Biochemist: The target is a 3-hydroxyacyl-CoA dehydrogenase from an unclassified Limnohabitans, with this sequence: MKELFNTAVVTGGASGLGQALVSKLSANGVKVTVLDRHDGPPHASVRYVMCDVTSEAEVKKALSESAEQFGAARLIVNCAGVGKNARLIGRKGVHTLELFREVMEVNVLGTFNVLRLAAEQMIDLPLTENGQRGVIINISSIAAFDGQIGQAAYSASKAAVAGMTLPLARELGKHAIRVVTICPGVFMTPMVEAHVSQDVLDGLLQNAAWPQRPGKPEEFADFVMAVAANPMVNGETIRLDGGLRMPPL

The binder is a nanobody, numbered sequentially along its chain, and it starts as: QLQLVESGGGLVQAGGSLRLSCTASGFLEIAGWFRQGPGKEREFVASIRWSGGSTYYADSVKGRFTISRDNAKNTLYLQMNSLKSEDTAVYYCATAGKVNLNAAGAGADIYWGKGTRVTVSS

Backbone model:
Amino acid sequence: MKELFNTAVVTGGASGLGQALVSKLSANGVKVTVLDRHDGPPHASVRYVMCDVTSEAEVKKALSESAEQFGAARLIVNCAGVGKNARLIGRKGVHTLELFREVMEVNVLGTFNVLRLAAEQMIDLPLTENGQRGVIINISSIAAFDGQIGQAAYSASKAAVAGMTLPLARELGKHAIRVVTICPGVFMTPMVEAHVSQDVLDGLLQNAAWPQRPGKPEEFADFVMAVAANPMVNGETIRLDGGLRMPPL
Amino acid sequence: QLQLVESGGGLVQAGGSLRLSCTASGFLEIAGWFRQGPGKEREFVASIRWSGGSTYYADSVKGRFTISRDNAKNTLYLQMNSLKSEDTAVYYCATAGKVNLNAAGAGADIYWGKGTRVTVSS
């Protein structure tokens, strides 16, 4: 297991849930390359790389530089994504194909592009002591299943990420590479949660089973590490949401 | 292109005071401070709603630390009093936009500064 956590690549790791994962990994001595459009908090074991995940050339370069700096990564986590919403028929008119395409390109093509290029590097790695080559973890959303009004593009993109999980796990199984998808529910840092009214929180979270609070980014990071550490987790899409089912609005 | 730059860290004796500053090209709806001690996970310290000035504090610093901002200077402050050795950490400035509950699973985006080190000696 320790070889699996020598080096990681995290997309979207400069902010949000991805940054919480980067913080957890670096605190555990993992060398992390972050592919993002922004820098995050500096750390000796973390390298932030400006990278458009939809660009083959930029991703190839980032992965090569990561392998040169830290060794080839066996843990890949795709957290990069965009959540742009629009109603089908709204005040500004009909939902544009351009907006829908943008969401699909970043969330689906960006995830697939990083996965395919990282897998290409992984197949050349020797097996670890426990017989593994690596694991690729993609971040979807409960909106793939419980999408709300205005989320047609976002929900479609996250369902597509979930949908490619099993086929890719089957193909990469002969290389001892796992593919897993995690679907987070509602997560908030204390900084953000403190400024949301209790009425809004209660309304949103009345549909959670337990706990009836937002998830903590640290709980997301802990679960990603648990998934990576357990080789029997493969080819599956897993909700992480306190049993939350999102209402229509 | 949000750039947040912290300053004011340093060495201080227990019981002393220190003021941190964070300048930015612009703060979003919420601004705040986090810290990461040696061998620890990063933890929330304090936050302020940029337009309205509402403040919130972690229990560990309540009564000792005061967050404030100067809109005209695009500057966030953290006044730290009655410092203890457990306050030793790298302190990070952060800012976040409006919570979008329709983006379930993405989490709220937070943008981070580079940090400033505070060491509290006994």
């Amino acid at each position: 297991m320790k070889e699996l956590f020598n080096t990681a690549v995290v997309t979207g790791g400069a902010s949000g849930l991805g940054q919480a994962l980067v913080s957890k990994l670096s605190a555990n001595g993992v060398k992390v390359t972050v592919l993002d459009r922004h820098d995050g908090p500096p750390h000796a074991s973390v390298r932030y790389v400006m990278c458009d995940v939809t660009s083959e050339a930029e991703v190839k370069k980032a992965l090569s530089e990561s392998a040169e700096q830290f060794g080839a990564a066996r843990l890949i986590v795709n957290c990069a994504g965009v959540g742009k919403n629009a109603r089908l028929i709204g005040r500004k008119g009909v939902h544009t194909l351009e907006l829908f395409r943008e969401v699909m390109e970043v969330n689906v093509l960006g995830t697939f592009n990083v996965l395919r290029l990282a897998a290409e590097q992984m197949i050349d790695l020797p097996l670890t002591e426990n017989g593994q080559r690596g694991v690729i973890i993609n971040i979807s959303s409960i909106a793939a299943f419980d999408g709300q009004i205005g989320q047609a593009a976002y929900s479609a993109s996250k369902a597509a990420v979930a949908g490619m999980t099993l086929p890719l796990a089957r193909e990469l199984g002969k290389h001892a590479i796992r593919v897993v998808t995690i679907c987070p529910g509602v997560f908030m840092t204390p900084m953000v949660e403190a400024h949301v009214s209790q009425d809004v929180l209660d309304g949103l979270l009345q549909n959670a089973a337990w706990p009836q609070r937002p998830g903590k980014p640290e709980e997301f990071a802990d679960f990603v590490m648990a998934v990576a550490a357990n080789p029997m987790v493969n080819g599956e899409t897993i909700r992480l949401d306190g049993g939350l089912r999102m209402p229509p609005l | 292109q949000l750039q947040l730059v912290e300053s004011g860290g340093g060495l201080v004796q227990a019981g002393g005071s220190l003021r941190l500053s964070c300048t930015a090209s612009g703060f979003l709806e919420i601004a705040g401070w986090f810290r990461q001690g040696p061998g620890k996970e990063r933890e929330f310290v304090a936050s302020i709603r940029w337009s309205g000035g509402s403040t919130y504090y972690a229990d560990s610093v309540k009564g000792r630390f005061t967050i404030s901002r100067d809109n005209a200077k695009n500057t966030l402050y953290l006044q730290m009093n009655s410092l203890k050795s457990e306050d030793t950490a790298v302190y990070y400035c952060a800012t976040a936009g409006k919570v979008n509950l329709n983006a379930a699973g993405a989490g709220a985006d937070i943008y981070w500064g580079k940090g400033t080190r505070v060491t509290v000696s006994s």

Where does it sit?

Structural biologist: All structures and binding effects here are computed, not measured. Binder I30, F34, F44, S47 and A94 surround M191 on a target helix. The binder's long third loop, CDR3, reaches target S141, Q151, G185 and L204.

Biochemist: Taking that as the working design, what does the mutation G105D do?

Structural biologist: Predicted affinity falls sharply. G105, in CDR3, forms a backbone-to-backbone hydrogen bond with target G185, whereas the aspartate variant cannot be placed reliably. So close an approach probably leaves little room for a charged side chain.

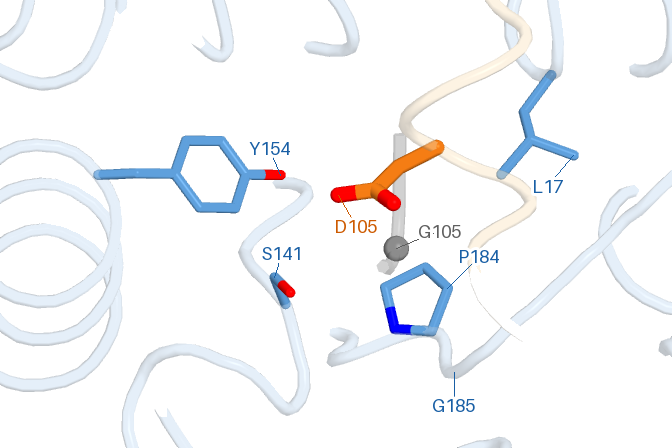
G105D near target S141, Y154 and G185, with the old side chain gray, the new one orange and target residues blue. Each close-up shows one of several predicted models, with close polar atoms joined by dashes; the text goes by what most predictions agree on, which may be fewer bonds.

Biochemist: What about A104I with A108T?

Structural biologist: The pair scores far below the working design. A104 hydrogen-bonds through its backbone to target S141 and Y154 and nestles against I142, G185 and M246, while binder A108 touches target V192. No dependable binding mode emerges afterward. Branched side chains may crowd the loop, but neither mutation can be singled out.

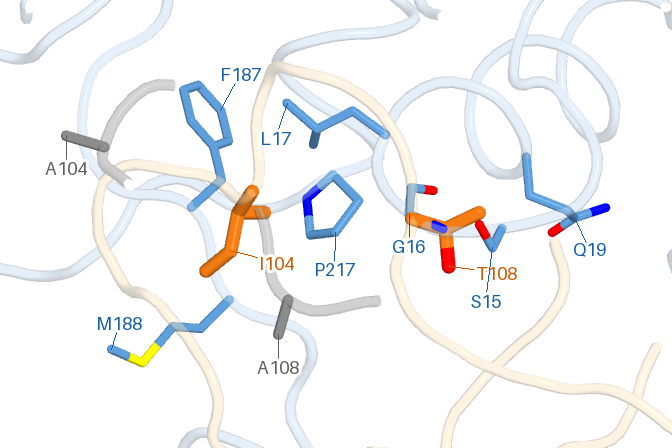
A104I and A108T with target G16, L17, F187 and M188.

Biochemist: And Y111F?

Structural biologist: Predicted affinity is essentially unchanged, so tyrosine stays. Either ring rests against target H38, suggesting that the hydroxyl adds little. Binder L101 also loses its contact with target L204, at no apparent net cost.

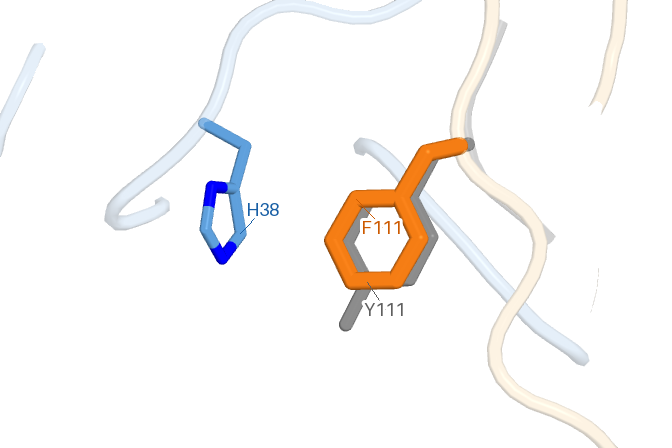
Y111F beside target H38.

Biochemist: The next step combines L101I and N102L. How does it fare?

Structural biologist: It is expected to reduce affinity greatly. Originally, L101 touches target L204, and the N102 backbone hydrogen-bonds to target Q151. The variant sits differently, without that bond: I101 meets target V186, V192, V196 and L204, and L102 lies against a target patch including I142 and M246. Extra hydrophobic contacts in an altered pose need not mean a better fit.

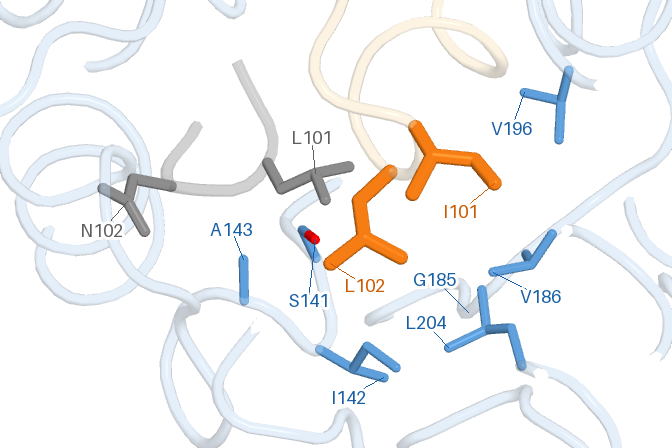
L101I and N102L with target I142, V186, V196 and L204.

Biochemist: What happens with G52D plus G105D?

Structural biologist: Predicted affinity drops steeply, and the binder's position becomes uncertain. Binder G52 has no consistent target partner, while G105 bonds to target G185. G105D is damaging enough alone to account for this, so we learn little about G52D.

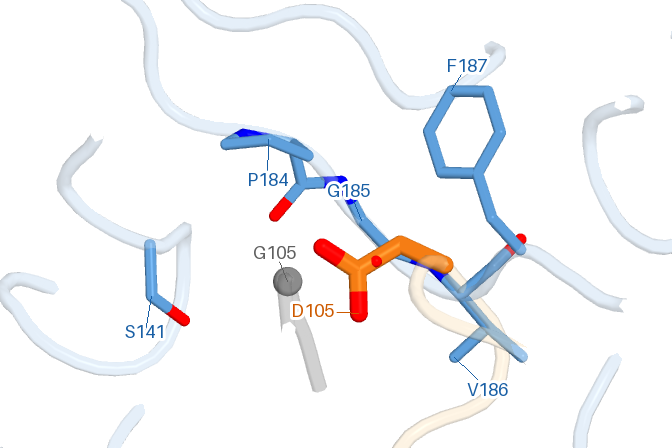
G105D with target S141, P184, G185 and F187.

Biochemist: And N102L by itself?

Structural biologist: It scores far below the working design, with no trustworthy pose. The original bond to target Q151 uses the backbone, which leucine also has, so that contact alone doesn't explain the loss. Perhaps asparagine supports the loop's shape or better suits the neighboring target glutamines.

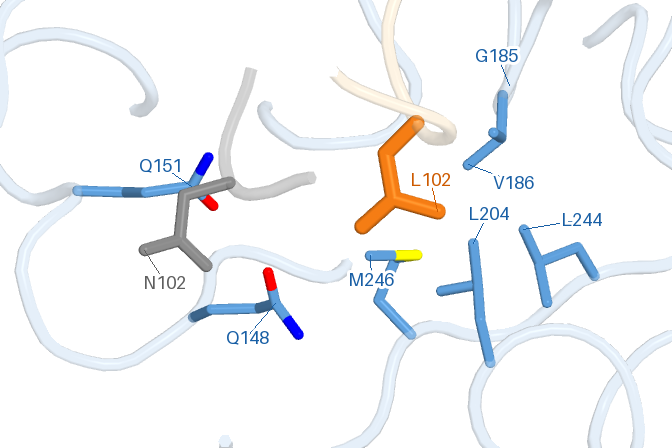
N102L near target Q148, Q151 and M246.

Biochemist: How about N102V with A108S?

Structural biologist: Together they are expected to reduce affinity severely. N102 normally bonds to target Q151 and A108 touches target V192, but this variant finds no convincing placement. That fits a preference for asparagine at 102, although a polar serine beside the target valine could also contribute.

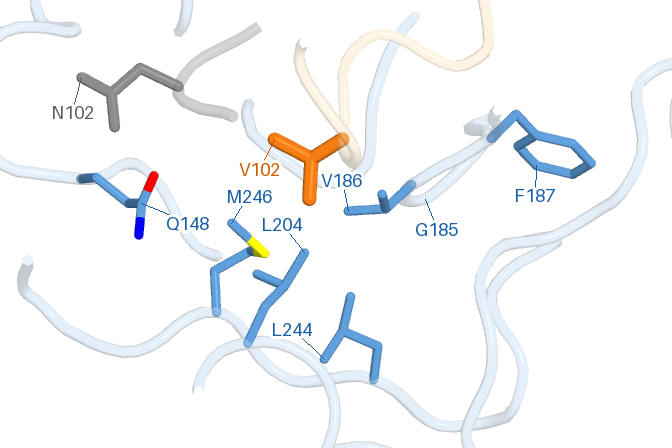
N102V near target Q148, V186 and M246.

Biochemist: Outside CDR3, what does I48Q do?

Structural biologist: Predicted affinity falls a long way. Binder I48 only grazes target H195, yet glutamine leaves the pose unresolved. The contacts offer little explanation; isoleucine may support the nanobody's own fold.

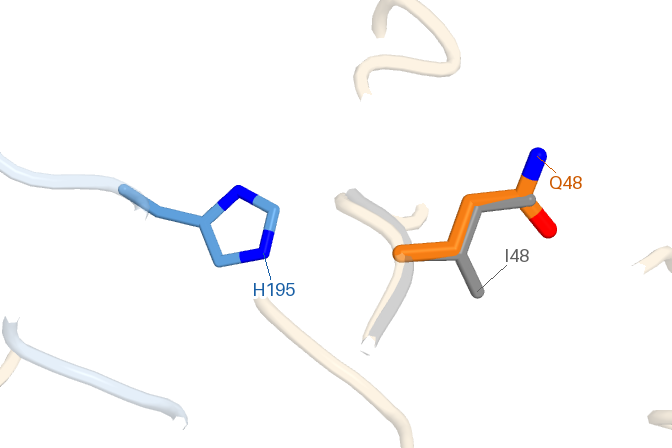
I48Q with target H195.

Biochemist: And G32F?

Structural biologist: It scores far lower than the working design. Binder G32 just brushes target M191, and the phenylalanine variant has no reliable placement. Since other binder residues already surround that methionine, a ring probably takes space it needs.

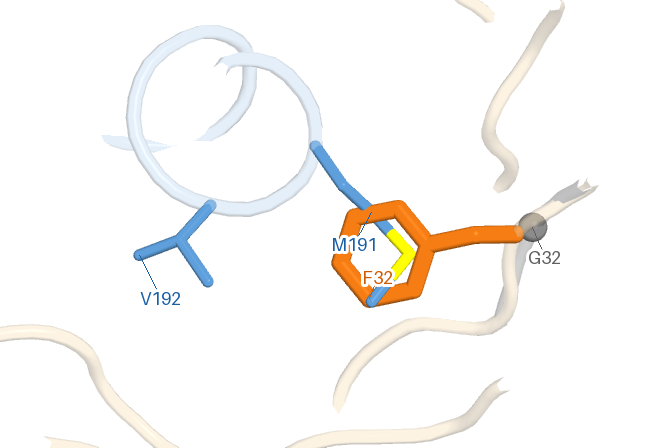
G32F beside target M191 and V192.

Biochemist: Back in CDR3, what about A106L?

Structural biologist: Predicted affinity rises, and A106L joins the working design. Alanine scarcely reaches target Y154, whereas leucine settles against target L17, plausibly filling spare hydrophobic space. Elsewhere, binder R42 gains contact with target P41, and binder W112 with target Q19.

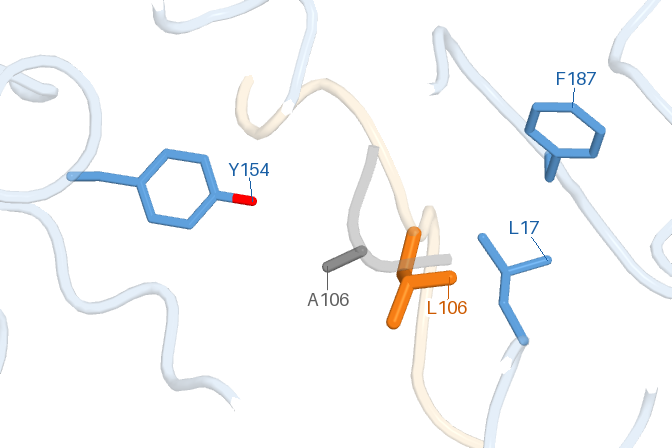
A106L among target L17, Y154 and F187.

Biochemist: On that background, what do I30F and A94S do?

Structural biologist: They are expected to reduce affinity substantially, and no clear pose remains. Both original residues touch target M191, and I30 also meets target H195. Either added bulk or a new hydroxyl could disturb the methionine's largely nonpolar cradle; this step cannot separate them.

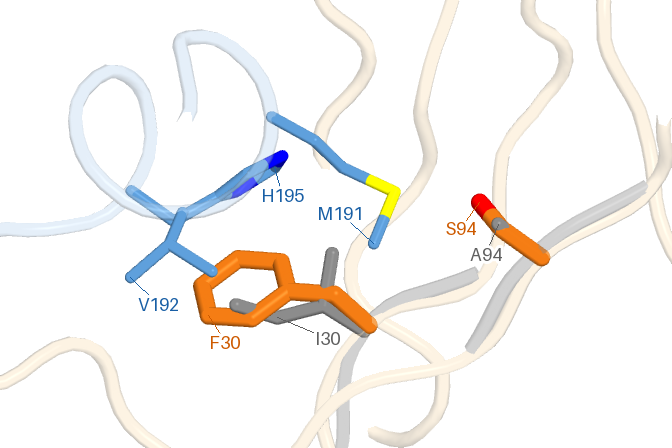
I30F and A94S around target M191, V192 and H195.

Biochemist: How does L101P fare?

Structural biologist: Predicted affinity plunges. In the working design, L101 lies against target V200 and L204. Proline meets target V186 and L204, with the binder repositioned. Its short ring and constrained backbone may reshape the loop.

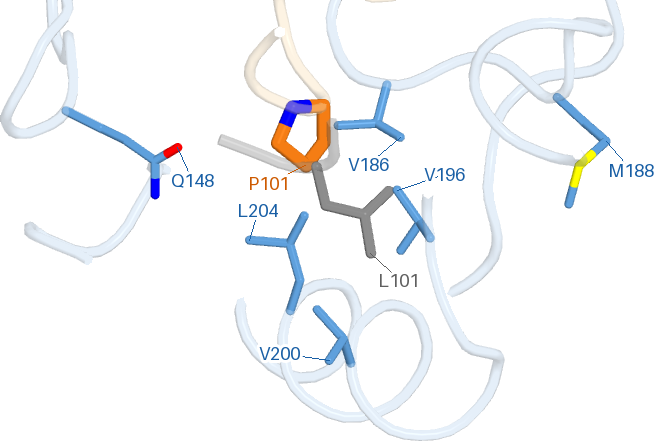
L101P with target V186, V200 and L204.

Biochemist: And L101I with N102L, now that L106 is present?

Structural biologist: The pair again scores far below the working design. I101 keeps target L204 but trades V200 for V186 and M188, while L102 touches target M246 and lacks the bond to Q151. Binder A103 and L106 gain contacts, but A108, I110 and W112 lose theirs with target V192, T189 and Q19, respectively. Given its effect alone, N102L may be responsible.

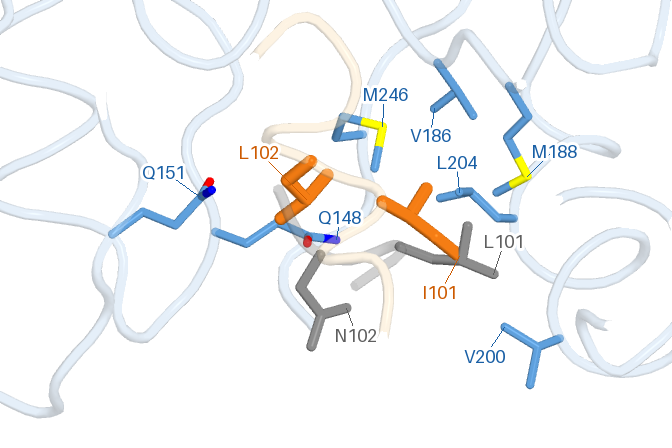
L101I and N102L with target Q151, M188, L204 and M246.

Biochemist: What about R49K with L101W?

Structural biologist: This pair is expected to enhance affinity, and both mutations are carried forward. Tryptophan keeps leucine's contacts with target V200 and L204 and adds M188 and V196. Binder I30 also picks up target V192. Meanwhile, R49 leans on target H195 and hydrogen-bonds to its backbone, whereas lysine hardly reaches it. The broad indole covering a hydrophobic patch is a plausible explanation, but neither mutation appears alone, so the credit belongs to the pair.

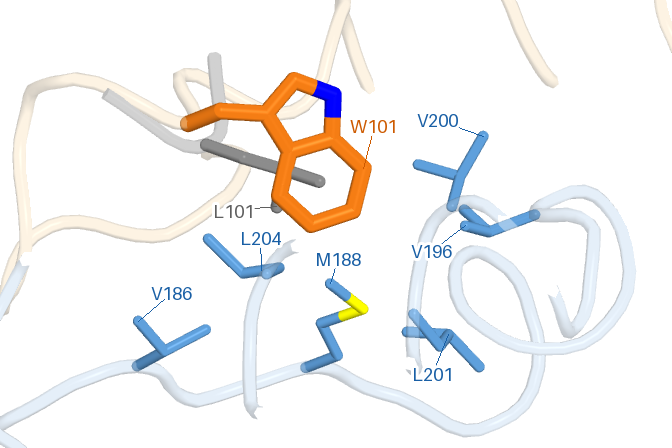
L101W among target M188, V196, V200 and L204.

Biochemist: And I110N?

Structural biologist: Predicted affinity falls heavily, so isoleucine stays. I110 contacts target T189 and M191 and shares a backbone hydrogen bond with target G16. With asparagine, the complex has no well-defined arrangement. A polar amide probably makes a poor substitute for hydrocarbon beside the methionine.

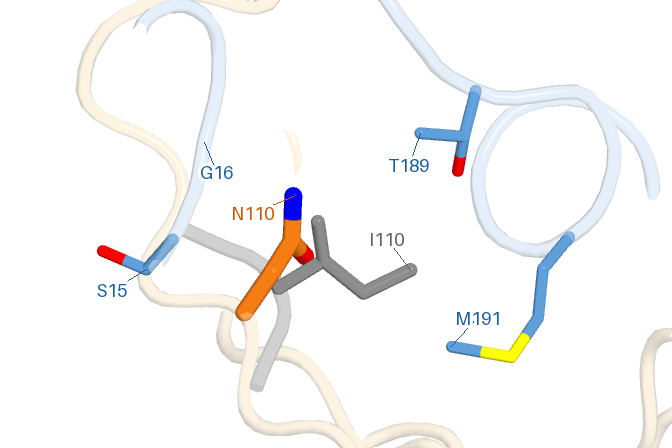
I110N near target G16, T189 and M191.

Biochemist: Which design comes out best overall?

Structural biologist: The one carrying R49K, L101W and A106L. It scores far above the start, although confidence in its predicted interface is only moderate. Its sequence is: QLQLVESGGGLVQAGGSLRLSCTASGFLEIAGWFRQGPGKEREFVASIKWSGGSTYYADSVKGRFTISRDNAKNTLYLQMNSLKSEDTAVYYCATAGKVNWNAAGLGADIYWGKGTRVTVSS

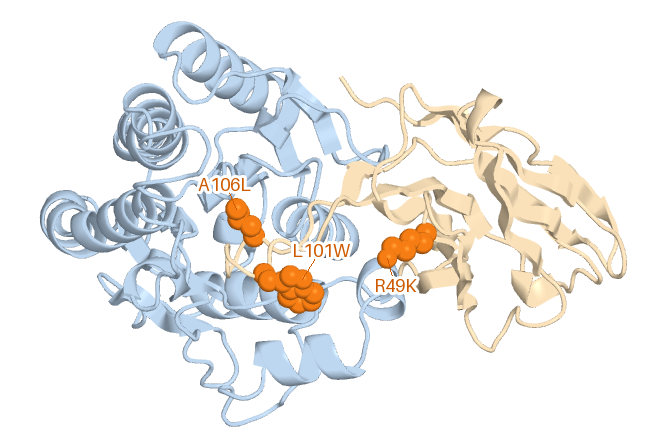
The whole final complex, with the target pale blue, the binder pale orange and side chains that differ from the start as orange spheres.

Biochemist: So what does this target want from a binder?

Structural biologist: The predictions favor a largely nonpolar cradle for target M191, built from binder I30, F34, F44, A94 and I110, with G32 apparently leaving room. Polar contacts border it: binder E41 forms a salt bridge with target K24, and binder R42 and S47 hydrogen-bond to target Q19 and H195, though no step tests their importance.

In CDR3, they favor asparagine at 102 and small residues at 104 and 105, where the backbone bonds to target Q151, S141 and G185. Larger hydrophobic side chains seem to suit the flanking positions. Leucine at 106 lies against target Y154 in the final model, and tryptophan at 101, introduced alongside K49, covers target M188, V196, V200 and L204. At binder position 111, tyrosine and phenylalanine serve about equally.

They disfavor aspartate at 105, proline at 101, leucine at 102, glutamine at 48, and added bulk or polarity around target M191. Extra hydrophobic surface looks useful where it preserves the loop's backbone hydrogen bonds and the binder's overall pose.